# A nanobody interface on ComFB

Target, competence protein ComFB from an Oscillospiraceae bacterium (possibly a single domain): MNTEKIENIYLTLIGQMEDAFCVPGVENLFAEGSECDCSYTQMLDAYGRLRDRLGVDDEDADVEQIINALRKIEKIISMKMFEYGMNFAGG

Starting binder, a 117-residue nanobody: DVQLVESGGGVVQPGGSLRLSCVASGYSYRIKSSGWYRQAPGKEREKVAHIYSDGTTRYADSAKGRFTISRDESKNTVYLQMNSLRPEDTAAYYCRAYLGYGFRPYWGQGTLVTVSS

A model of the two together, with the target as the first chain:
């Protein structure tokens, strides 16, 4: 139960939850024009330019692995920060 | 559900023009980095045109001077204007776009373009 609720909060926070299922009171950090949205947009454009230089039309396996690894690291850190926030808020 | 929907395909004579549209639906996600691809029968899918978030565009050699990619942010739509069409442009045309945070692109179902007399 707590794990599913936390996952739904995370998905809402990163803008990956359908509007009807968004957790009330949780902002979308990737809302249009936000700092996260701008950084994500810059990454997409940089990846596009790299693909053009490499002459590839689709996803590059090495870049996809880099993106996926960073996403996994980010989620692990985010969940740990949430856990510590809960623990120390109680103290 | 979030999806990309292409339209504007059809049958046209050589030298004709078509305008393809790609719209994102489902909720408030805006098209970020997007492009058009095509696949003719028996051939591998190939990139035709791309528009970056800053408006910069790139084209395949086969499309330069004849095709124009553009974006209308008010309608959350990406267009491909195809002029001076040739029989070799006959293909299924697909829209590919990044919509929001989430690192995989979305693909449309495709719209068929046939150039023949």
């Amino acid at each position: 139960m707590n794990t599913e609720k936390i996952e739904n909060i995370y998905l809402t926070l990163i803008g990956q939850m359908e509007d009807a299922f968004c957790v009330p009171g949780v902002e979308n950090l990737f809302a249009e024009g936000s700092e996260c949205d701008c950084s994500y947009t810059q990454m997409l454009d940089a990846y596009g330019r790299l693909r053009d230089r490499l002459g590839v039309d689709d996803e590059d396996a090495d870049v996809e692995q880099i993106i996926n690894a960073l996403r996994k690291i980010e989620k692990i850190i985010s969940m740990k920060m949430f856990e510590y926030g809960m623990n120390f808020a109680g103290g | 559900d979030v999806q990309l929907v292409e339209s504007g395909g059809g049958v046209v004579q050589p030298g004709g023009s078509l305008r393809l549209s790609c719209v994102a639906s489902g909720y408030s996600y805006r098209i970020k980095s997007s492009g058009w691809y095509r696949q003719a029968p028996g051939k591998e899918r190939e990139k035709v045109a791309h528009i970056y978030s800053d408006g910069t565009t790139r084209y395949a050699d086969s499309a330069k001077g004849r095709f124009t990619i553009s974006r209308d942010e008010s309608k959350n739509t990406v267009y491909l204007q195809m002029n001076s069409l040739r029989p070799e442009d006959t293909a299924a045309y697909y829209c590919r776009a990044y919509l929001g945070y989430g690192f995989r692109p979305y693909w449309g179902q495709g719209t068929l373009v046939t150039v023949s007399s």

## The site

The site was largely helical and rich in acidic residues. One stretch of the target presented Asp37, Tyr40, Leu44, Asp45, Tyr47, Arg51 and Asp52, followed by a loop carrying Asp57, Asp58 and Glu59. Target Ile14, Phe30, Ile67 and Arg71 lay around the nanobody's CDR3.

Structures and outcomes were all computed, not measured, with each effect drawn from a comparison of predicted interfaces. Each mutant was built on and compared with the best design so far, the incumbent. Numbering is sequential along each chain and follows no antibody scheme.

## CDR1 and the base of CDR3

R96Y replaced a CDR3 arginine that formed a salt bridge with target Glu59 while sitting near the like charge of target Arg51. The mutant scored below the starting design, and its placement on the target was uncertain. The salt bridge may have been worth more than relief from the repulsion.

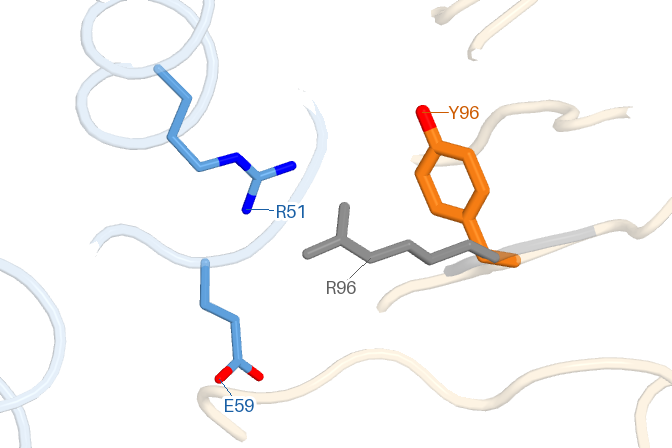
R96Y beside target Arg51 and Glu59, with the old side chain gray, the new one orange and target residues blue. Throughout, dashed lines are the polar contacts of just the one model drawn; some don't hold up in repeat predictions, and the text doesn't count them.

In CDR1, R30P changed an arginine that rested against target Glu32. It underperformed in silico, with no reliable binding mode to inspect. Proline removes the charge and restricts the backbone, and either could have unsettled this loop.

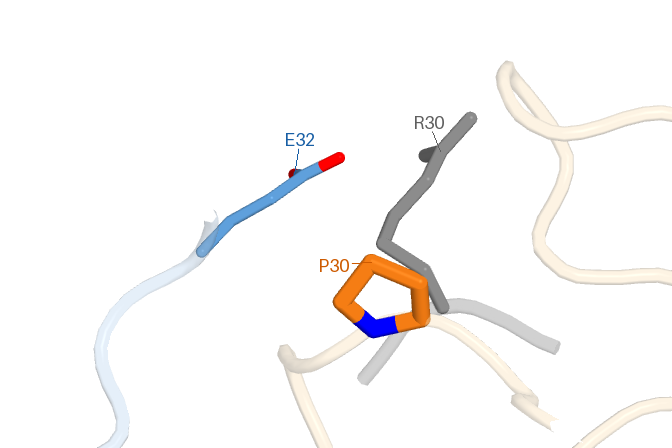
R30P with target Glu32.

K32Y and R96K were tried together. Binder Lys32 had formed salt bridges with target Glu32 and Asp37 and lain against Leu44, while binder Arg96 paired with target Glu59. The double mutant scored below the incumbent and could not be docked with confidence. Losing Lys32's charge was a plausible cause, but the two mutations were not separated.

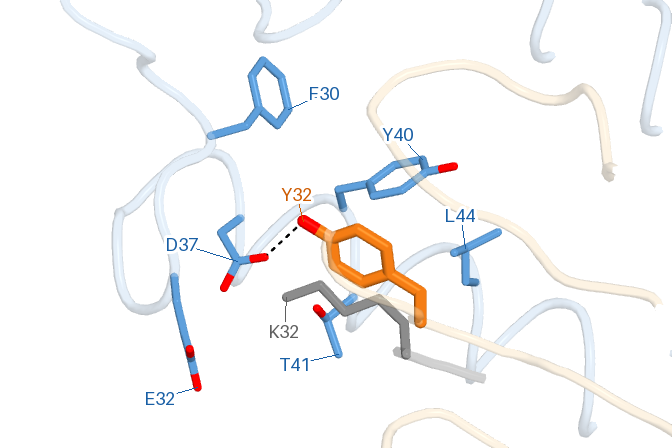
K32Y among target Phe30, Glu32, Asp37, Tyr40, Thr41 and Leu44.

## The CDR3 tip and its neighbors

G102P altered a CDR3 glycine that only grazed target Gln16 and Tyr40. This mutant outperformed the starting design in silico and became the incumbent. Pro102 packed against target Gln16, and its backbone hydrogen-bonded to Tyr40. Binder Phe103 gained packing on target Leu44 and Tyr47, and binder Leu99 a backbone hydrogen bond to Tyr40, although binder Tyr29, Gly100 and Tyr101 lost hydrogen bonds. Proline probably held the loop in a shape that suited the helical surface.

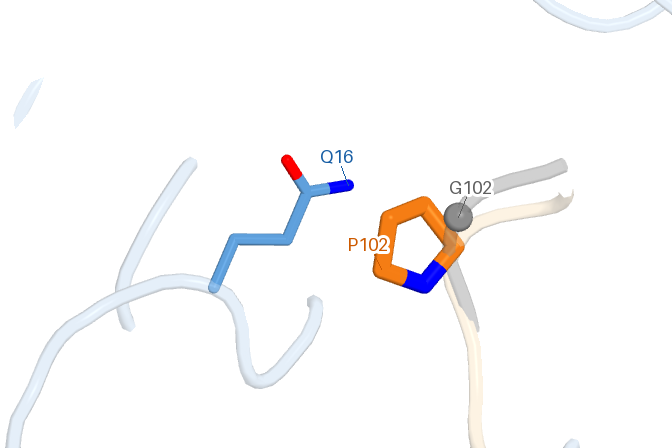
G102P with target Gln16.

R30K exchanged one positive CDR1 side chain for another, where the arginine now made only slight contact with target Glu32. The mutant scored level with the incumbent and was not kept. Lys30 packed on target Glu32, suggesting that either long, basic residue could serve here.

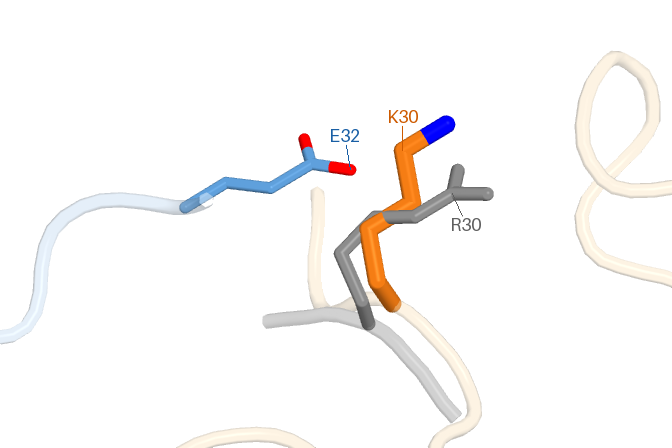
R30K with target Glu32.

Binder Tyr98, which lay on target Leu44 and hydrogen-bonded to Arg51, was the subject of Y98R. The mutant scored far below the incumbent, and no dependable pose emerged. A second positive charge beside target Arg51, with binder Arg96 already close, was the likely problem.

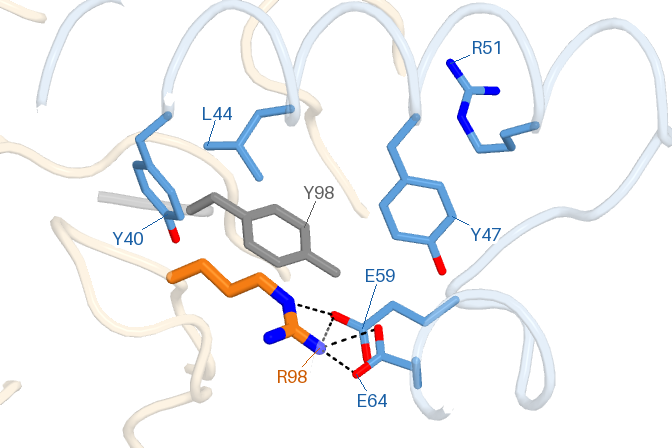
Y98R near target Tyr40, Leu44, Tyr47, Arg51, Glu59 and Glu64.

R30K returned alongside K32F and Y101M. Binder Arg30 had brushed target Glu32, Lys32 had paired with target Asp37 and touched Leu44, and Tyr101 had packed against target Ile14, Phe30 and Tyr40. In silico the combination underperformed by a wide margin, leaving the complex ill defined. Since R30K alone had been neutral, suspicion fell on the loss of Lys32's charge, Tyr101's ring or both.

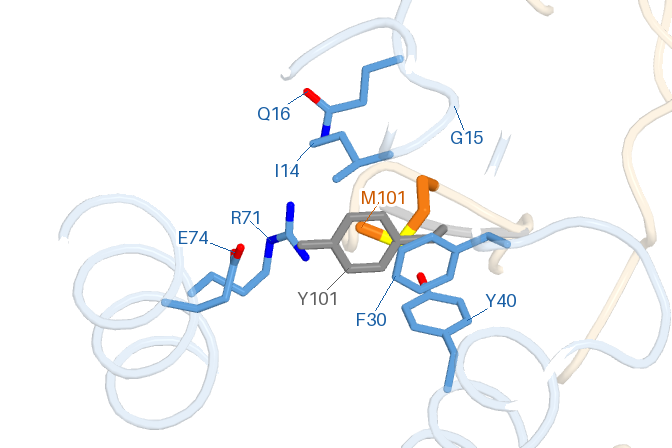
Y101M among target Ile14, Gly15, Gln16, Phe30, Tyr40, Arg71 and Glu74.

Y98E, L99G and F103Y changed three CDR3 positions at once. Tyr98 had contacted target Leu44 and Arg51, Leu99 had bonded to target Tyr40 through its backbone, and Phe103 had packed on target Tyr40, Met43, Leu44, Tyr47, Glu64 and Ile67. The mutant scored above the incumbent, and all three mutations were carried forward.

Glu98 stayed on target Leu44 and formed a salt bridge with Arg51. Gly99 kept the backbone bond. Tyr103 retained much of the packing and hydrogen-bonded to target Arg51 and, through its backbone, to Tyr40. Elsewhere, binder Lys32 gained contacts with target Tyr40 and Thr41, while binder Lys47 lost those with Asp57. Charge pairing at position 98 would fit the Y98R result, though no single mutation could take the credit.

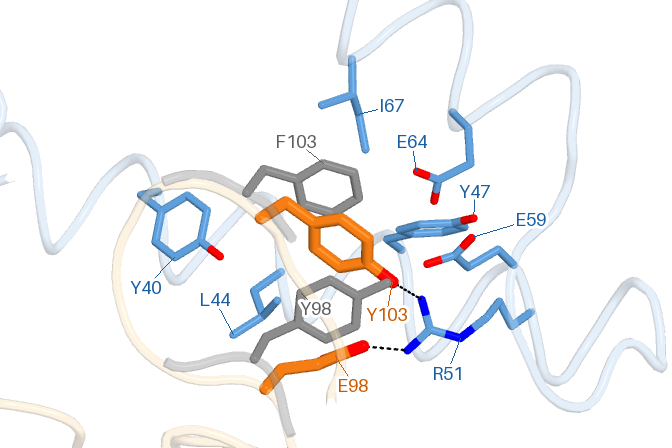
F103Y and Y98E with target Tyr40, Leu44, Tyr47, Arg51, Glu59, Glu64 and Ile67.

## CDR2 and the CDR3 side chains

S53G in CDR2 came with G100N in CDR3. Ser53 had hydrogen-bonded to target Asp45 through both backbone and side chain, whereas Gly100 scarcely reached target Tyr40. The pair outperformed the incumbent in silico and replaced it. Gly53 kept the backbone bond to target Asp45 and binder Asp54 added another, while binder Tyr103 lost its bond to Arg51. Asn100 remained marginal. Glycine may have let CDR2 settle against Asp45, but the contacts did not show which mutation mattered.

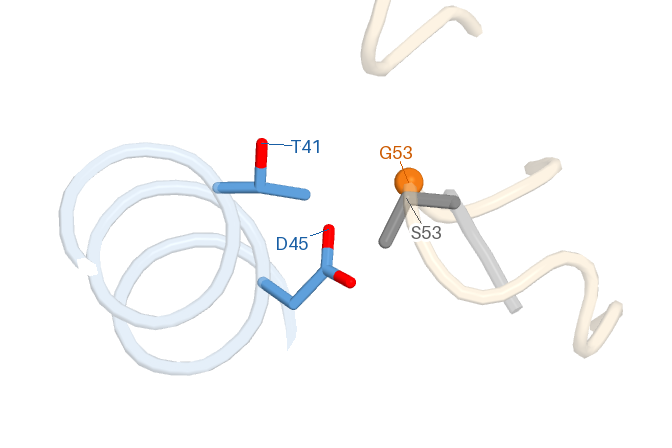
S53G with target Thr41 and Asp45.

R96I, E98S and Y103H were combined in CDR3. Arg96 had by then paired with target Asp58, and Glu98 with target Arg51. Tyr103 had lain among target Tyr40, Met43, Leu44, Tyr47, Glu64 and Ile67, hydrogen-bonding to Glu64. The mutant scored far below the incumbent. Ile96 hardly reached target Asp57, Ser98 touched only Leu44, and His103 kept just its backbone bond to Tyr40. Both salt bridges and the ring's packing had gone together, so the blame could not be divided.

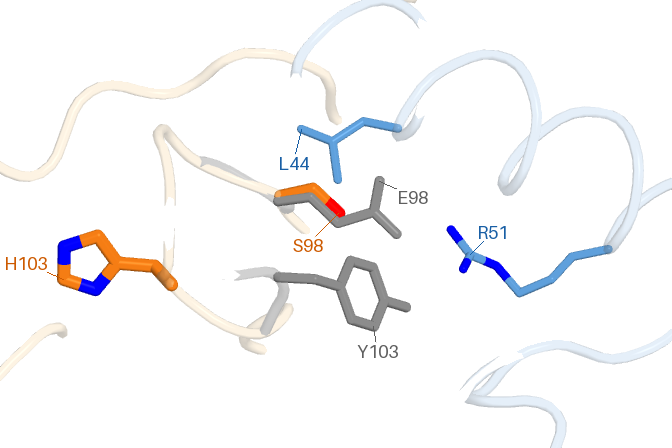
Y103H and E98S with target Leu44 and Arg51, the old binder laid onto the new pose.

Y101H targeted a binder tyrosine that packed on target Ile14, Phe30, Tyr40 and Arg71 and hydrogen-bonded to Arg71 and Glu74. This mutant, too, scored far below the incumbent. His101 made only glancing contact with target Gly15 and Tyr40, and binder Tyr27 lost its hold on target Glu18 and Asp19. New salt bridges elsewhere did not compensate. The smaller, more polar ring apparently could neither fill the pocket nor reach its polar rim.

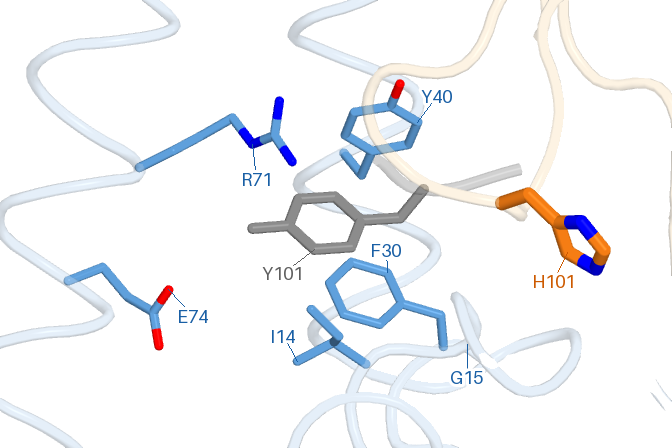
Y101H among target Ile14, Gly15, Phe30, Tyr40, Arg71 and Glu74.

E98Y restored the original tyrosine in place of the glutamate paired with target Arg51, while P105A replaced a binder proline resting on target Glu59. The mutant underperformed in silico. Tyr98 packed on target Leu44 and Arg51 and hydrogen-bonded to the latter, and Ala105 almost lost touch with Glu59. Either the missing salt bridge or the thinner packing could have been responsible.

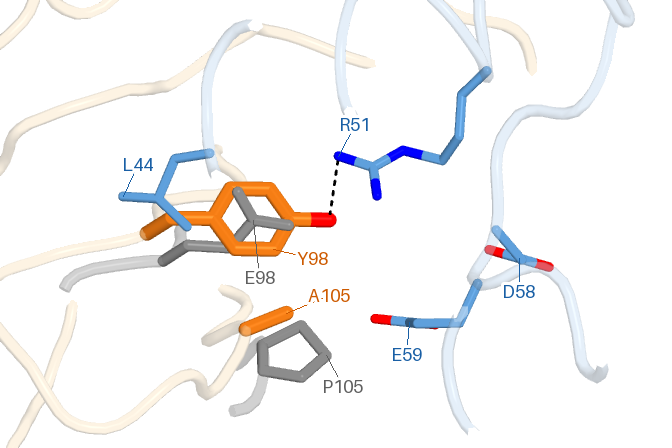
E98Y and P105A with target Leu44, Arg51, Asp58 and Glu59.

K32A, R96Y and N100M formed another mutant. Binder Lys32 had engaged target Asp37, Tyr40, Thr41 and Leu44, Arg96 had paired with target Asp58, and Asn100 had merely skimmed target Tyr40. The result was far below the incumbent, with no trustworthy placement. Removing two positive charges facing an acidic surface probably hurt, in keeping with R96Y alone, while the role of Met100 stayed unknown.

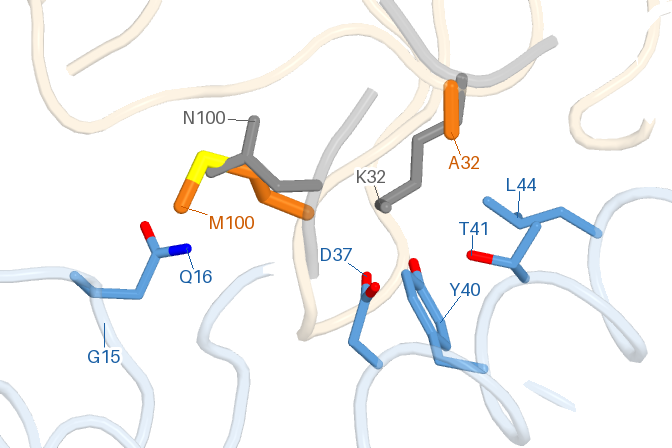
K32A and N100M near target Gly15, Gln16, Asp37, Tyr40, Thr41 and Leu44.

## The helix from Asp45 to Asp52

D54S removed a CDR2 charge that sat close to target Asp45, to which the same residue's backbone was hydrogen-bonded. The mutant scored about even with the incumbent, which stayed. Ser54 kept the backbone bond, and binder Arg96 switched from target Asp58 to Glu59. The backbone seemed to matter more here than the charge.

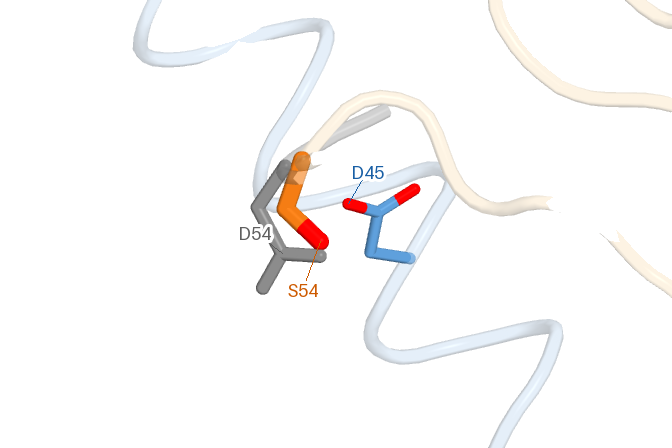
D54S with target Asp45.

Y52H changed a CDR2 tyrosine that lay across target Asp45, Gly48 and Arg49 and hydrogen-bonded to Asp52. It outperformed the incumbent in silico and was carried forward. His52 packed only on target Gly48, so local contacts did not explain the gain. The smaller ring may have let the nanobody reseat: binder Tyr27 gained contact with target Met17, Tyr37 with Asp58, and Lys47 with Asp57. However, binder Arg96 lost its salt bridge with Asp58, and Gly99 and Pro102 their backbone bonds to Tyr40.

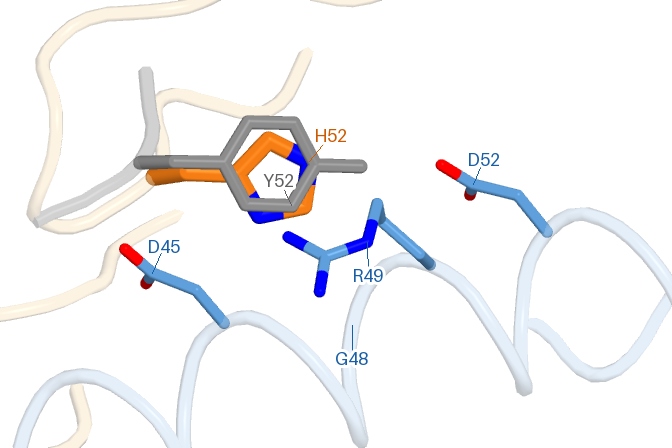
Y52H with target Asp45, Gly48, Arg49 and Asp52.

E98W put a large aromatic residue where binder Glu98 touched target Leu44 and paired with Arg51. The mutant scored below the incumbent and was dropped. Trp98 packed on both target residues but could not form the salt bridge, and binder Tyr37 and Arg96 lost contacts with target Asp58. As a lone mutation, it supported the inference that charge suited this position better than bulk.

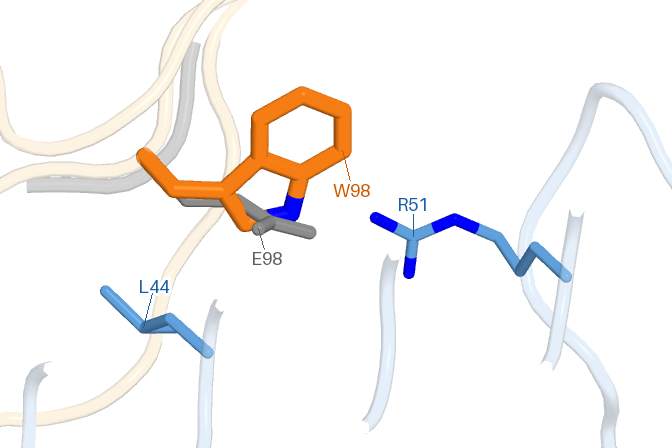
E98W with target Leu44 and Arg51.

## The whole interface

The best design overall carried Y52H, S53G, Y98E, L99G, G100N, G102P and F103Y. It scored far above the starting nanobody, and its interface was predicted with confidence.

Final binder: DVQLVESGGGVVQPGGSLRLSCVASGYSYRIKSSGWYRQAPGKEREKVAHIHGDGTTRYADSAKGRFTISRDESKNTVYLQMNSLRPEDTAAYYCRAEGNYPYRPYWGQGTLVTVSS

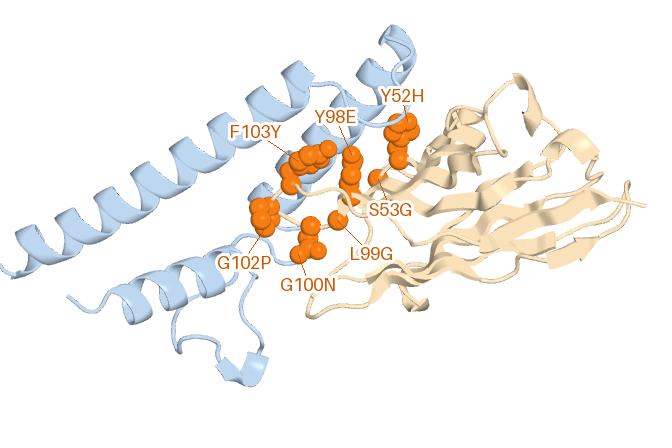
The final complex, with the target pale blue, the binder pale orange and side chains that differ from the start as orange spheres.

## What ComFB wants from a binder

The predictions favored a CDR3 with large aromatic residues on either side of Pro102. Binder Tyr101 filled the pocket at target Ile14, Phe30, Tyr40 and Arg71, while Tyr103 covered target Tyr40, Leu44, Tyr47 and Ile67.

They also favored matched charges: binder Lys32 against target Asp37, Arg96 against the Asp58–Glu59 loop, and Glu98 against Arg51. Every mutant that replaced Lys32 or Arg96 scored lower, though Lys32 was never changed alone. Binder Tyr27, Tyr37 and Lys47 made further contacts but went untested.

In CDR2, the predictions preferred histidine to tyrosine at position 52, with the backbone of positions 53 and 54 meeting target Asp45. Lysine at binder position 30 and serine at 54 were tolerated. The changes they argued against were proline at 30, tyrosine at 96, arginine or tryptophan at 98, and histidine at 101.